# Side-chain choices in a minibinder against a DUF4375 domain-containing protein

The target, a DUF4375 domain-containing protein from Alphaproteobacteria: MTDYVELRKHWRPNWLGSIQEFADIDTQRAKWLDPKNTNPNWSFVEIMCCYFDDIGLDETALGYSGWIEHGLITATEAAAVAEFHAIAKAYKSPRGDDYDNAAILSDPKWLRVVEAAKGAQARLAELITDADERRLLLKL

The starting minibinder, 66 residues long: MTLKEYIKKLAKKRLEDLPQVNEKKINEYTEEVLRKIEALGTDDPFYIDFLFRFYVREIYELVKSQ

A model of the two together, with the target as the first chain:
């Protein structure tokens, strides 16, 4: 039987950090638009990949139900982010150009993703008691 | 779909946006990830799925920084 304790130590920080990044429109505007920013981690493509691809929340993975089953996340925690997940999943960049960070940050539909992430962040903050996890989720 | 075919699809999806990556490179990276996971001696599909994504992400970061 596989012990998921070690996997959980990597999965949960990535999950909480990605939600915090979605919620932080100010850092997105400061970093995604900076012509001196050579760090690819500061872009629309990267924030979407970190959440959907890198932690198995895309359509090709088992998603939240699989991670609940194996104890990485509780059903209550998954419920706290369900609205954000649906809104982020449905988001389509303007003209389909995922590399146009300026257009995305000006898109009112992107602001709805950000607000949904803030809602998820607030609901998770009421559930999560671990100090290290709260620091990641809230950028403390 | 076989585990190898699944991992190859994951790697292609994550790496295809990097212009320096072609199908030959994707195959090489896929084999590298498989070897790392086989060395762990697990056959748990959820554990393996996360590890593939984690290792592919590490490859993405290395290639992107070059």
């Amino acid at each position: 039987m596989t012990d998921y304790v070690e996997l959980r130590k990597h999965w949960r920080p990535n999950w909480l950090g990605s939600i915090q990044e979605f919620a932080d429109i100010d850092t997105q505007r400061a970093k995604w638009l900076d012509p001196k920013n050579t760090n690819p981690n500061w872009s629309f493509v990267e924030i979407m990949c970190c959440y959907f691809d890198d932690i198995g929340l895309d359509e090709t993975a088992l998603g939240y139900s699989g991670w609940i089953e194996h104890g990485l996340i509780t059903a209550t925690e998954a419920a706290a982010v369900a609205e954000f997940h649906a809104i982020a999943k449905a988001y389509k960049s303007p003209r389909g150009d995922d590399y146009d960070n300026a257009a995305i940050l000006s898109d009112p539909k992107w602001l709805r993703v950000v607000e949904a992430a803030k809602g998820a962040q607030a609901r998770l903050a009421e559930l999560i008691t671990d100090a290290d996890e709260r620091r990641l989720l809230l950028k403390l | 779909m076989t585990l190898k075919e699944y991992i190859k699809k994951l790697a292609k999806k994550r790496l295809e946006d990097l212009p320096q990556v072609n199908e030959k490179k994707i195959n090489e990276y896929t084999e590298e990830v498989l070897r790392k996971i086989e060395a762990l001696g697990t056959d748990d599909p959820f554990y393996i799925d996360f590890l593939f994504r984690f290792y592919v992400r590490e490859i993405y970061e290395l290639v992107k920084s070059q």

The site has a largely nonpolar part, formed by target Tyr4, Leu7, Trp11 and Trp67, and an acidic part, formed by target Glu46, Asp53, Asp54 and Asp58. The binder covers the first with Phe46, Tyr47 and Phe50 from helix 3, and faces the second with lysines and arginines from helices 1 and 3.

All structures and outcomes here are computed, so statements about binding reflect predicted interface quality and have never been checked by experiment. Each variant is compared with the working design, the best sequence so far, which at first is the starting one.

## Asp44 to Gln

Changing binder Asp44 to Gln gives a poorer predicted binder. Asp44 lies in the loop before helix 3, where it rests against target Thr2 and Tyr4 and hydrogen bonds to both. The longer, neutral glutamine may not reproduce that geometry, but the variant is placed too uncertainly for its contacts to be read.

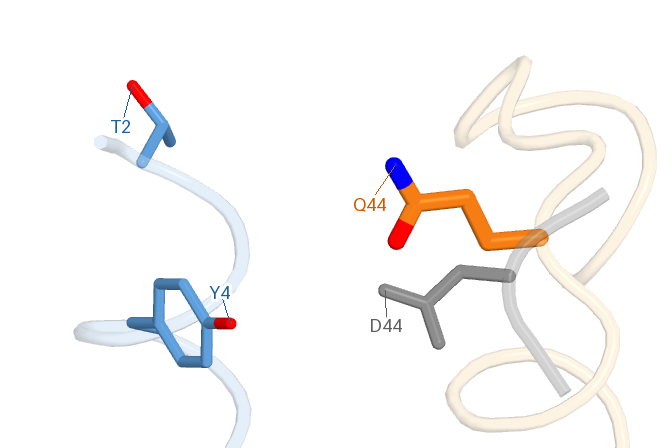
Asp44 to Gln near target Thr2 and Tyr4, with the old side chain gray, the new one orange and target residues blue. Throughout, dashed lines are the polar contacts of just the one model drawn; a bond that most other predictions lack is treated as absent in the text.

## Arg53 to Gly

Binder Arg53 to Gly, in helix 3, scores about level with the working design and is not kept. The arginine forms a salt bridge with target Asp58, hydrogen bonds to target Thr60 and the backbone of Asp53, and lies against target Asp54 and Gly56.

Glycine makes no lasting contact, and the binder shifts. Binder Lys13 and Arg14 lose their salt bridges to target Asp53 and Glu46, while binder Leu40 meets target Glu6 and binder Tyr47 hydrogen bonds to the backbone of target Asp3 and Leu7. These gains may offset the losses.

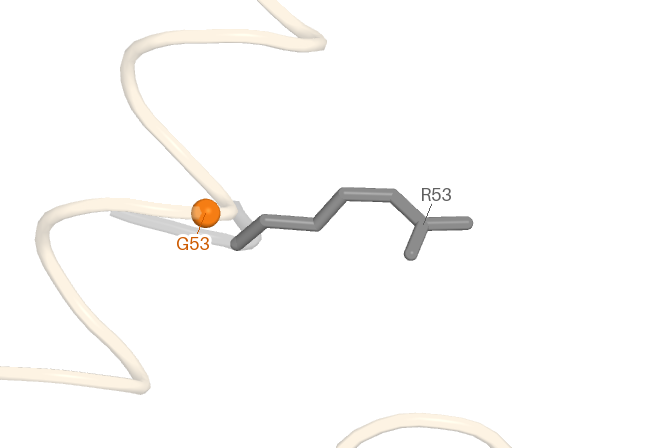
Arg53 to Gly, with the old binder laid onto the new pose.

## Arg53 to Glu

With binder Arg53 changed to Glu, the design ranks worse. No reliable binding arrangement emerges. A negative charge replaces the partner of target Asp58, so repulsion from the acidic patch is a plausible cause.

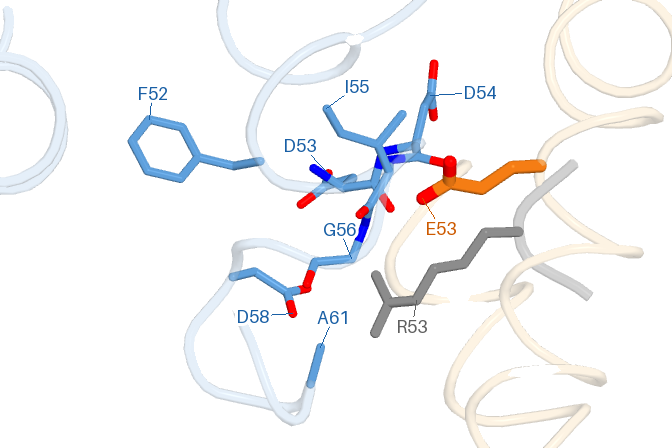
Arg53 to Glu, laid onto the earlier pose near target Asp53, Asp54 and Asp58.

## Arg53 to His

Binder Arg53 to His scores below the working design. Histidine is shorter and mostly uncharged, so it probably takes up room without replacing the salt bridge to target Asp58. The modelled complex is too doubtful to confirm this.

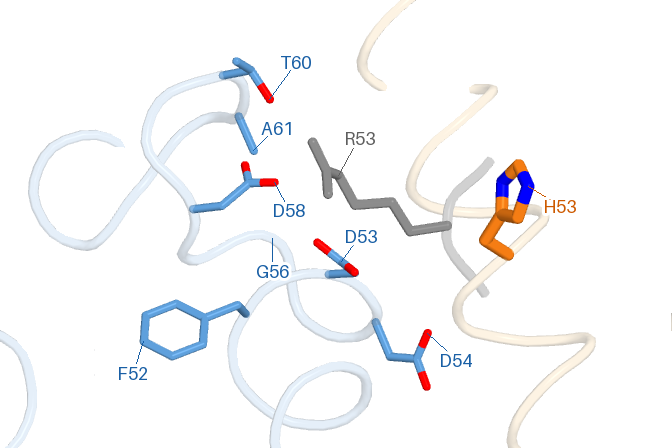
Arg53 to His beside target Asp53, Asp54, Asp58 and Thr60.

## Asp44 to Leu

The mutation of binder Asp44 to Leu makes the design less likely to bind, by the model. Leucine branches much as aspartate does, but its side chain cannot hydrogen bond to target Thr2 or Tyr4. That may be why the binder finds no settled position.

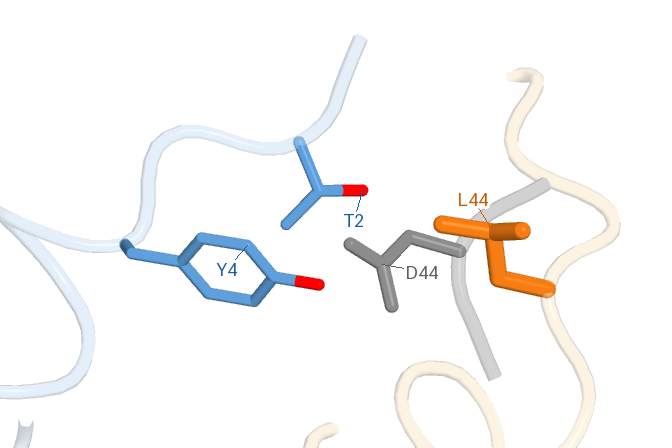
Asp44 to Leu next to target Thr2 and Tyr4.

## Arg53 to Asn

Binder Arg53 to Asn ranks worse. Asparagine can donate hydrogen bonds, but lacks the charge and reach that arginine brings to target Asp58. With the variant's placement unresolved, this explanation remains an inference.

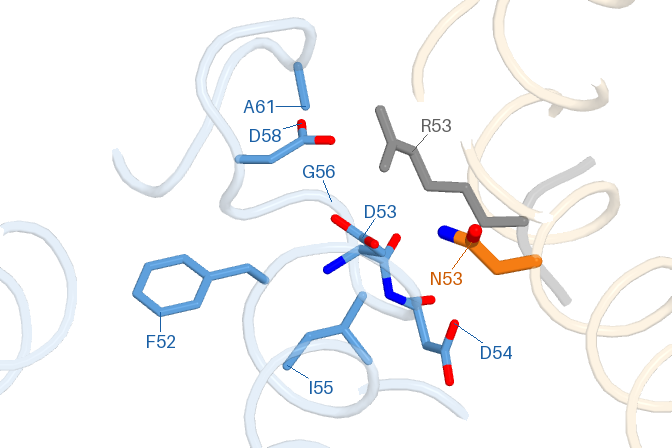
Arg53 to Asn, superposed on the earlier pose by target Asp53, Gly56 and Asp58.

## Arg57 to Thr

Changing binder Arg57 to Thr yields a poorer predicted binder. One turn beyond Arg53 on helix 3, Arg57 lies along target Asp54 and forms a salt bridge with it. The new contacts are uncertain, but the short, neutral threonine presumably gives up that pairing, and it also suits a helix less well.

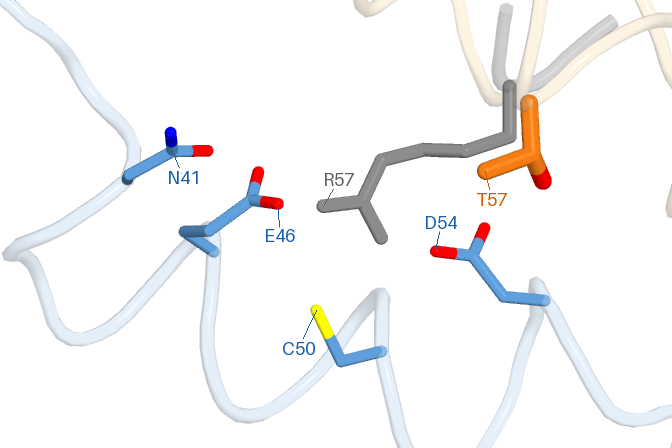
Arg57 to Thr with target Asn41, Glu46, Cys50 and Asp54.

## Tyr55 to Phe

Binder Tyr55 to Phe leaves the ranking essentially unchanged and is not carried forward. Neither ring at this helix 3 position keeps in contact with the target, so the hydroxyl appears to matter little. Elsewhere, binder Lys64 settles against target Asn41 without evident benefit.

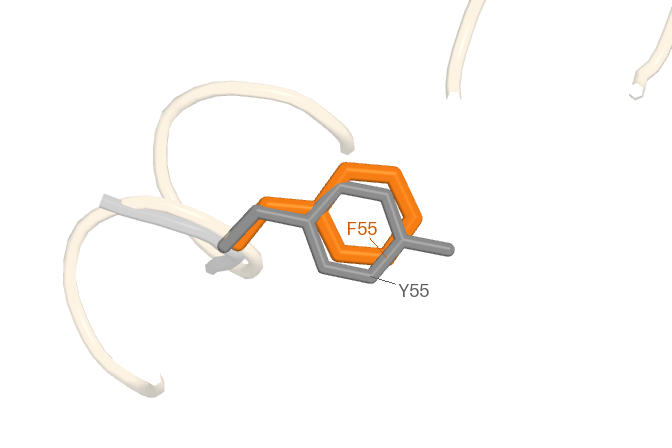
Tyr55 to Phe, with no target residue near enough to draw.

## Asp44 to Met

Binder Asp44 to Met scores below the working design. The model cannot place this variant firmly, and methionine is a poor substitute for a carboxylate that bonds to target Thr2 and Tyr4. Taken with Gln and Leu, it suggests that this loop prefers a short, polar and perhaps acidic side chain.

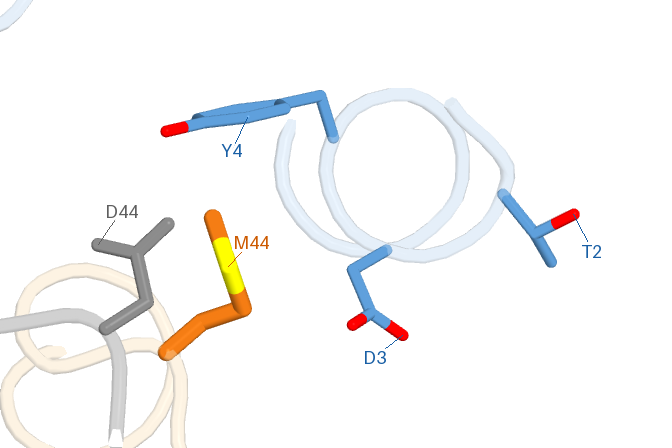
Asp44 to Met near target Thr2, Asp3 and Tyr4.

## Glu61 to Pro

By the model, binder Glu61 to Pro is less likely to bind. Glu61 sits close to target Glu46, so removing its charge could in principle ease repulsion. Proline, however, lacks the backbone amide hydrogen that a helix needs and may distort helix 3. There is no dependable complex in which to check this.

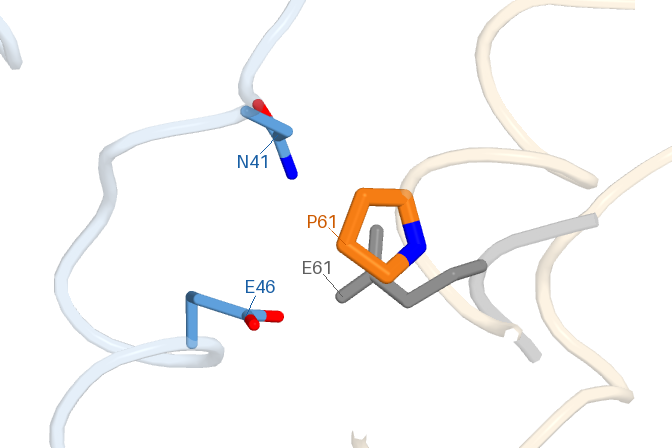
Glu61 to Pro opposite target Asn41 and Glu46.

## Leu51 to Lys

Binder Leu51 to Lys is a far better predicted binder and becomes the working design. Leu51, in helix 3, has no persistent target contact, and the lysine only grazes target Leu7. Elsewhere, binder Leu10 comes against target Asp53 and binder Lys13 against target Cys49, while binder Phe50 leaves target Ile55.

These modest changes do not explain so large a gain. Added positive charge may simply suit an acidic target surface.

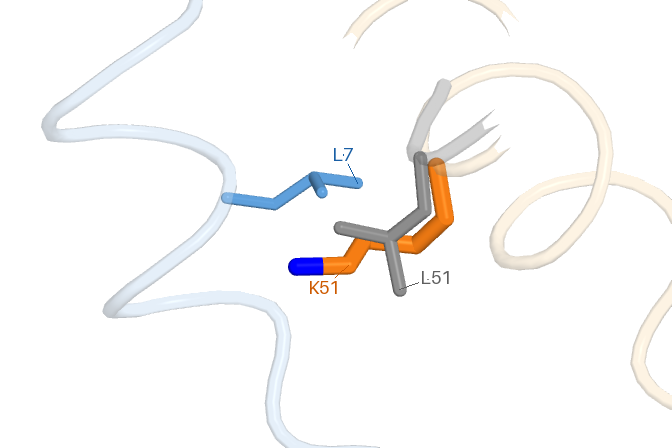
Leu51 to Lys beside target Leu7.

## Arg53 to Asn, with Lys51 present

In this background, binder Arg53 to Asn ranks far worse. The arginine of the working design still pairs with target Asp58 and bonds to the backbone of target Asp53, whereas the variant has no well-defined docking. Lys51 apparently cannot make up for the exchange.

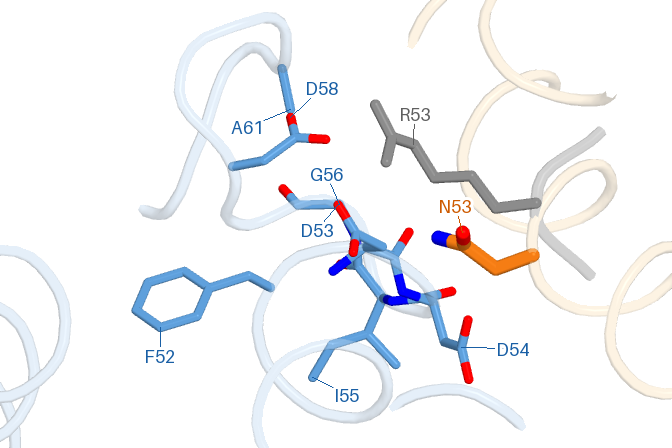
Arg53 to Asn, laid onto the earlier pose near target Asp53, Asp54 and Asp58.

## Arg14 to Lys

Binder Arg14 to Lys scores far below the working design. From helix 1, Arg14 forms salt bridges with target Glu46 and Asp54 and leans on target Cys49. Lysine retains only the bridge to Asp54. Since the charge is the same, the loss probably reflects shape: arginine's broad guanidinium group spans neighboring carboxylates more readily than an amino group does.

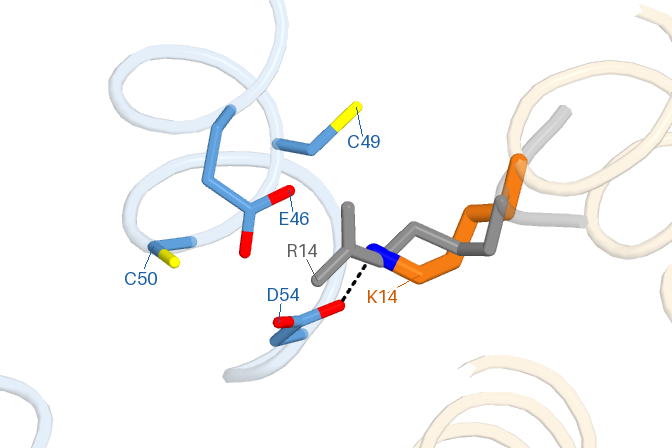
Arg14 to Lys among target Glu46, Cys49, Cys50 and Asp54.

## Lys13 to Asn

Changing binder Lys13 to Asn produces a much poorer predicted binder. This helix 1 lysine touches target Cys49 and forms a salt bridge with target Asp53, while asparagine holds neither. Binder Leu10 also loses target Asp53, and binder Asp17 loses its hydrogen bond to target Tyr99. New interactions, including a salt bridge from binder Lys64 to target Glu46, evidently do not compensate.

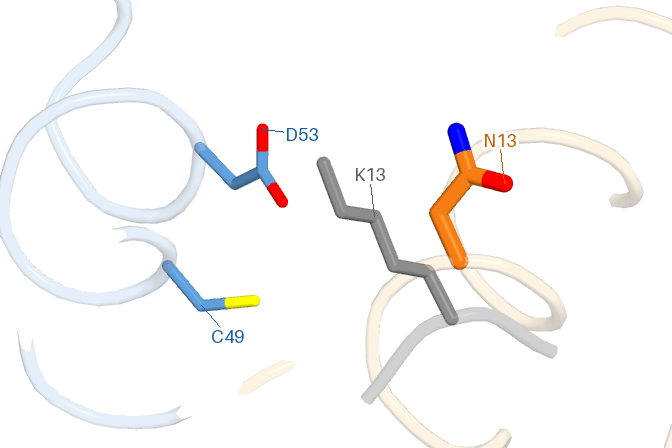
Lys13 to Asn by target Cys49 and Asp53.

## Arg53 to Val

Binder Arg53 to Val is far less likely to bind, by the model. Valine offers nothing polar to target Asp58 or the backbone of target Asp53, and branching next to the backbone is unfavorable in a helix. Either could contribute, though the variant's position on the target is unclear.

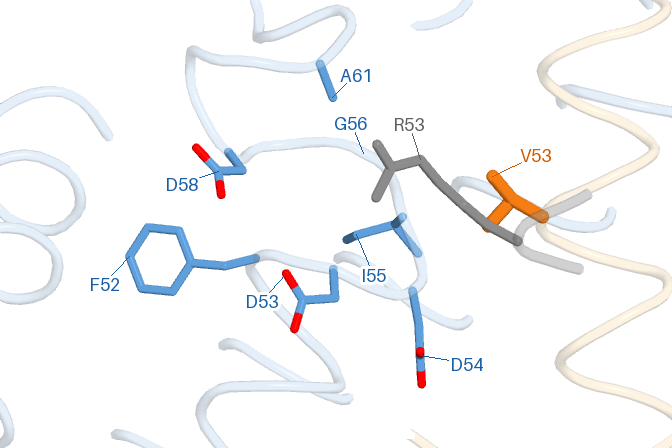
Arg53 to Val, superposed on the earlier pose near target Asp53, Gly56 and Asp58.

## Tyr6 to Thr

Binder Tyr6 to Thr ranks about the same, so the working design keeps its tyrosine. The ring, on helix 1, rests on target Thr60, a contact that the smaller side chain gives up. With only small adjustments elsewhere, that contact seems dispensable.

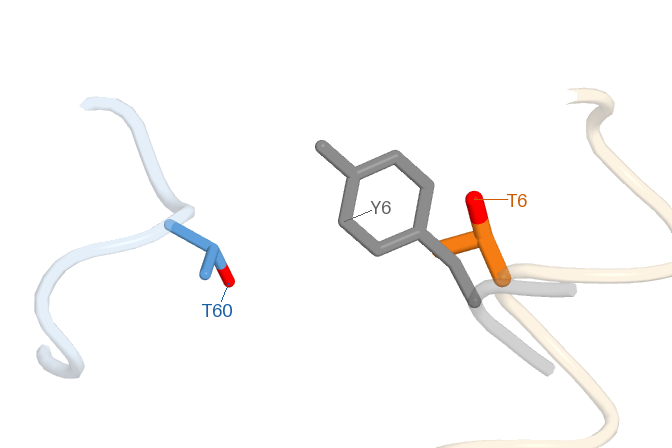
Tyr6 to Thr next to target Thr60.

## Arg53 to Ile

Binder Arg53 to Ile scores far below the working design. The model gives no trustworthy placement. As with valine, a branched hydrocarbon probably fits poorly among the target aspartates that arginine engages, and the extra size brings no rescue.

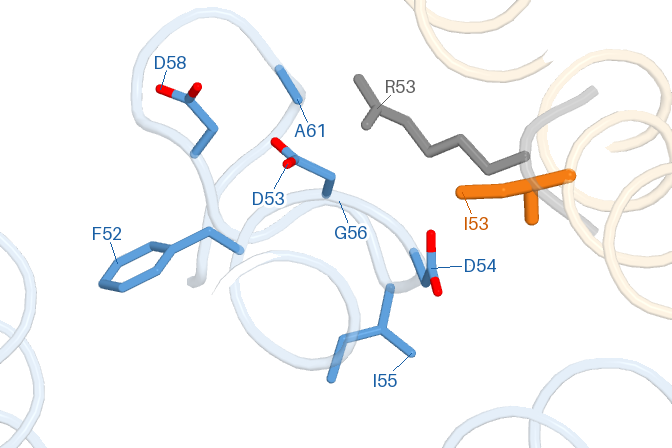
Arg53 to Ile, laid onto the earlier pose by target Asp53, Asp54 and Asp58.

## Phe50 to Leu

Binder Phe50 to Leu ranks far better and joins Lys51 in the working design. The phenylalanine, in helix 3, contacts target Leu7, His10, Trp11 and Trp67, of which leucine keeps only Leu7 and Trp11. Around it, binder Phe46 trades target Leu62 for Leu72, binder Asp44 closes on target Thr2, and binder Tyr47 hydrogen bonds to the backbone of target Asp3.

The smaller side chain may let its neighbors seat better. A residue can touch less of the target while the predicted interface as a whole improves.

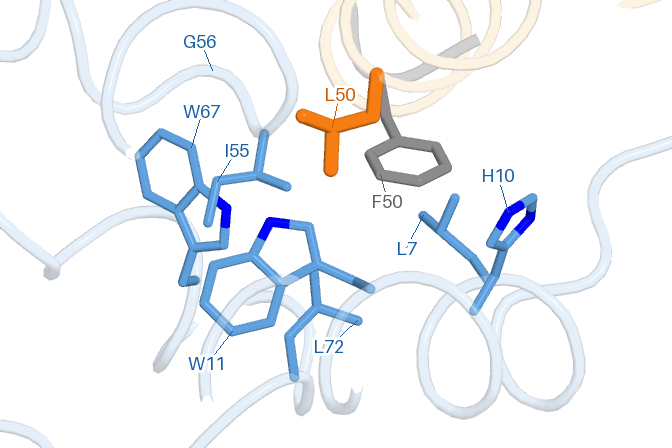
Phe50 to Leu among target Leu7, His10, Trp11, Trp67 and Leu72.

## The resulting design

The best design of the series carries Leu51 to Lys and Phe50 to Leu. It ranks far better than the start, and its interface is predicted with confidence.

Its sequence: MTLKEYIKKLAKKRLEDLPQVNEKKINEYTEEVLRKIEALGTDDPFYIDLKFRFYVREIYELVKSQ

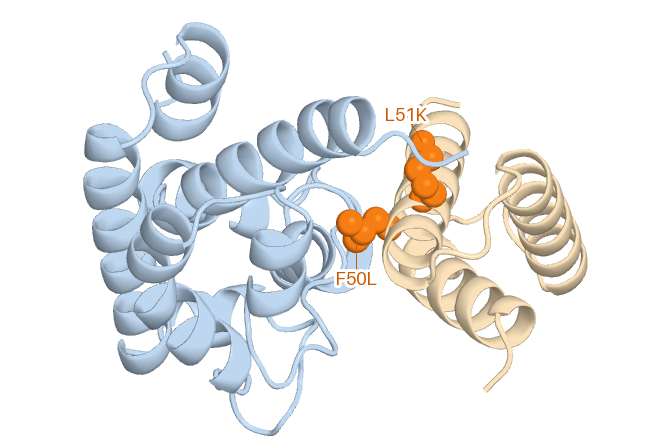
The whole final complex, with the target pale blue, the binder pale orange and the side chains that differ from the start as orange spheres.

## What this target wants from a binder

On the nonpolar side, the predictions favor leucine over phenylalanine at binder position 50, against target Leu7 and Trp11. Binder Phe46, Tyr47 and Phe54 complete this surface, though no variant tests them. Lysine is favored over leucine at binder position 51, and in the final model it forms a salt bridge with target Glu6. In the binder's loop, Asp44 suits target Thr2 and Tyr4 better than the longer or nonpolar residues tried.

On the acidic side, the predictions favor long, positive binder side chains: Lys13 for target Asp53, Arg14 for target Glu46 and Asp54, Arg53 for target Asp58, and Arg57 for target Asp54. Charge alone is not enough at position 14. At binder position 53, glycine is the only replacement tried that holds level, and it does so in the starting background with a shifted pose.

Binder positions 6 and 55 tolerate the mutations tested. The predictions argue against swapping the basic residues for shorter polar, acidic or branched ones, and against proline at position 61 of the helix that carries most of the interface.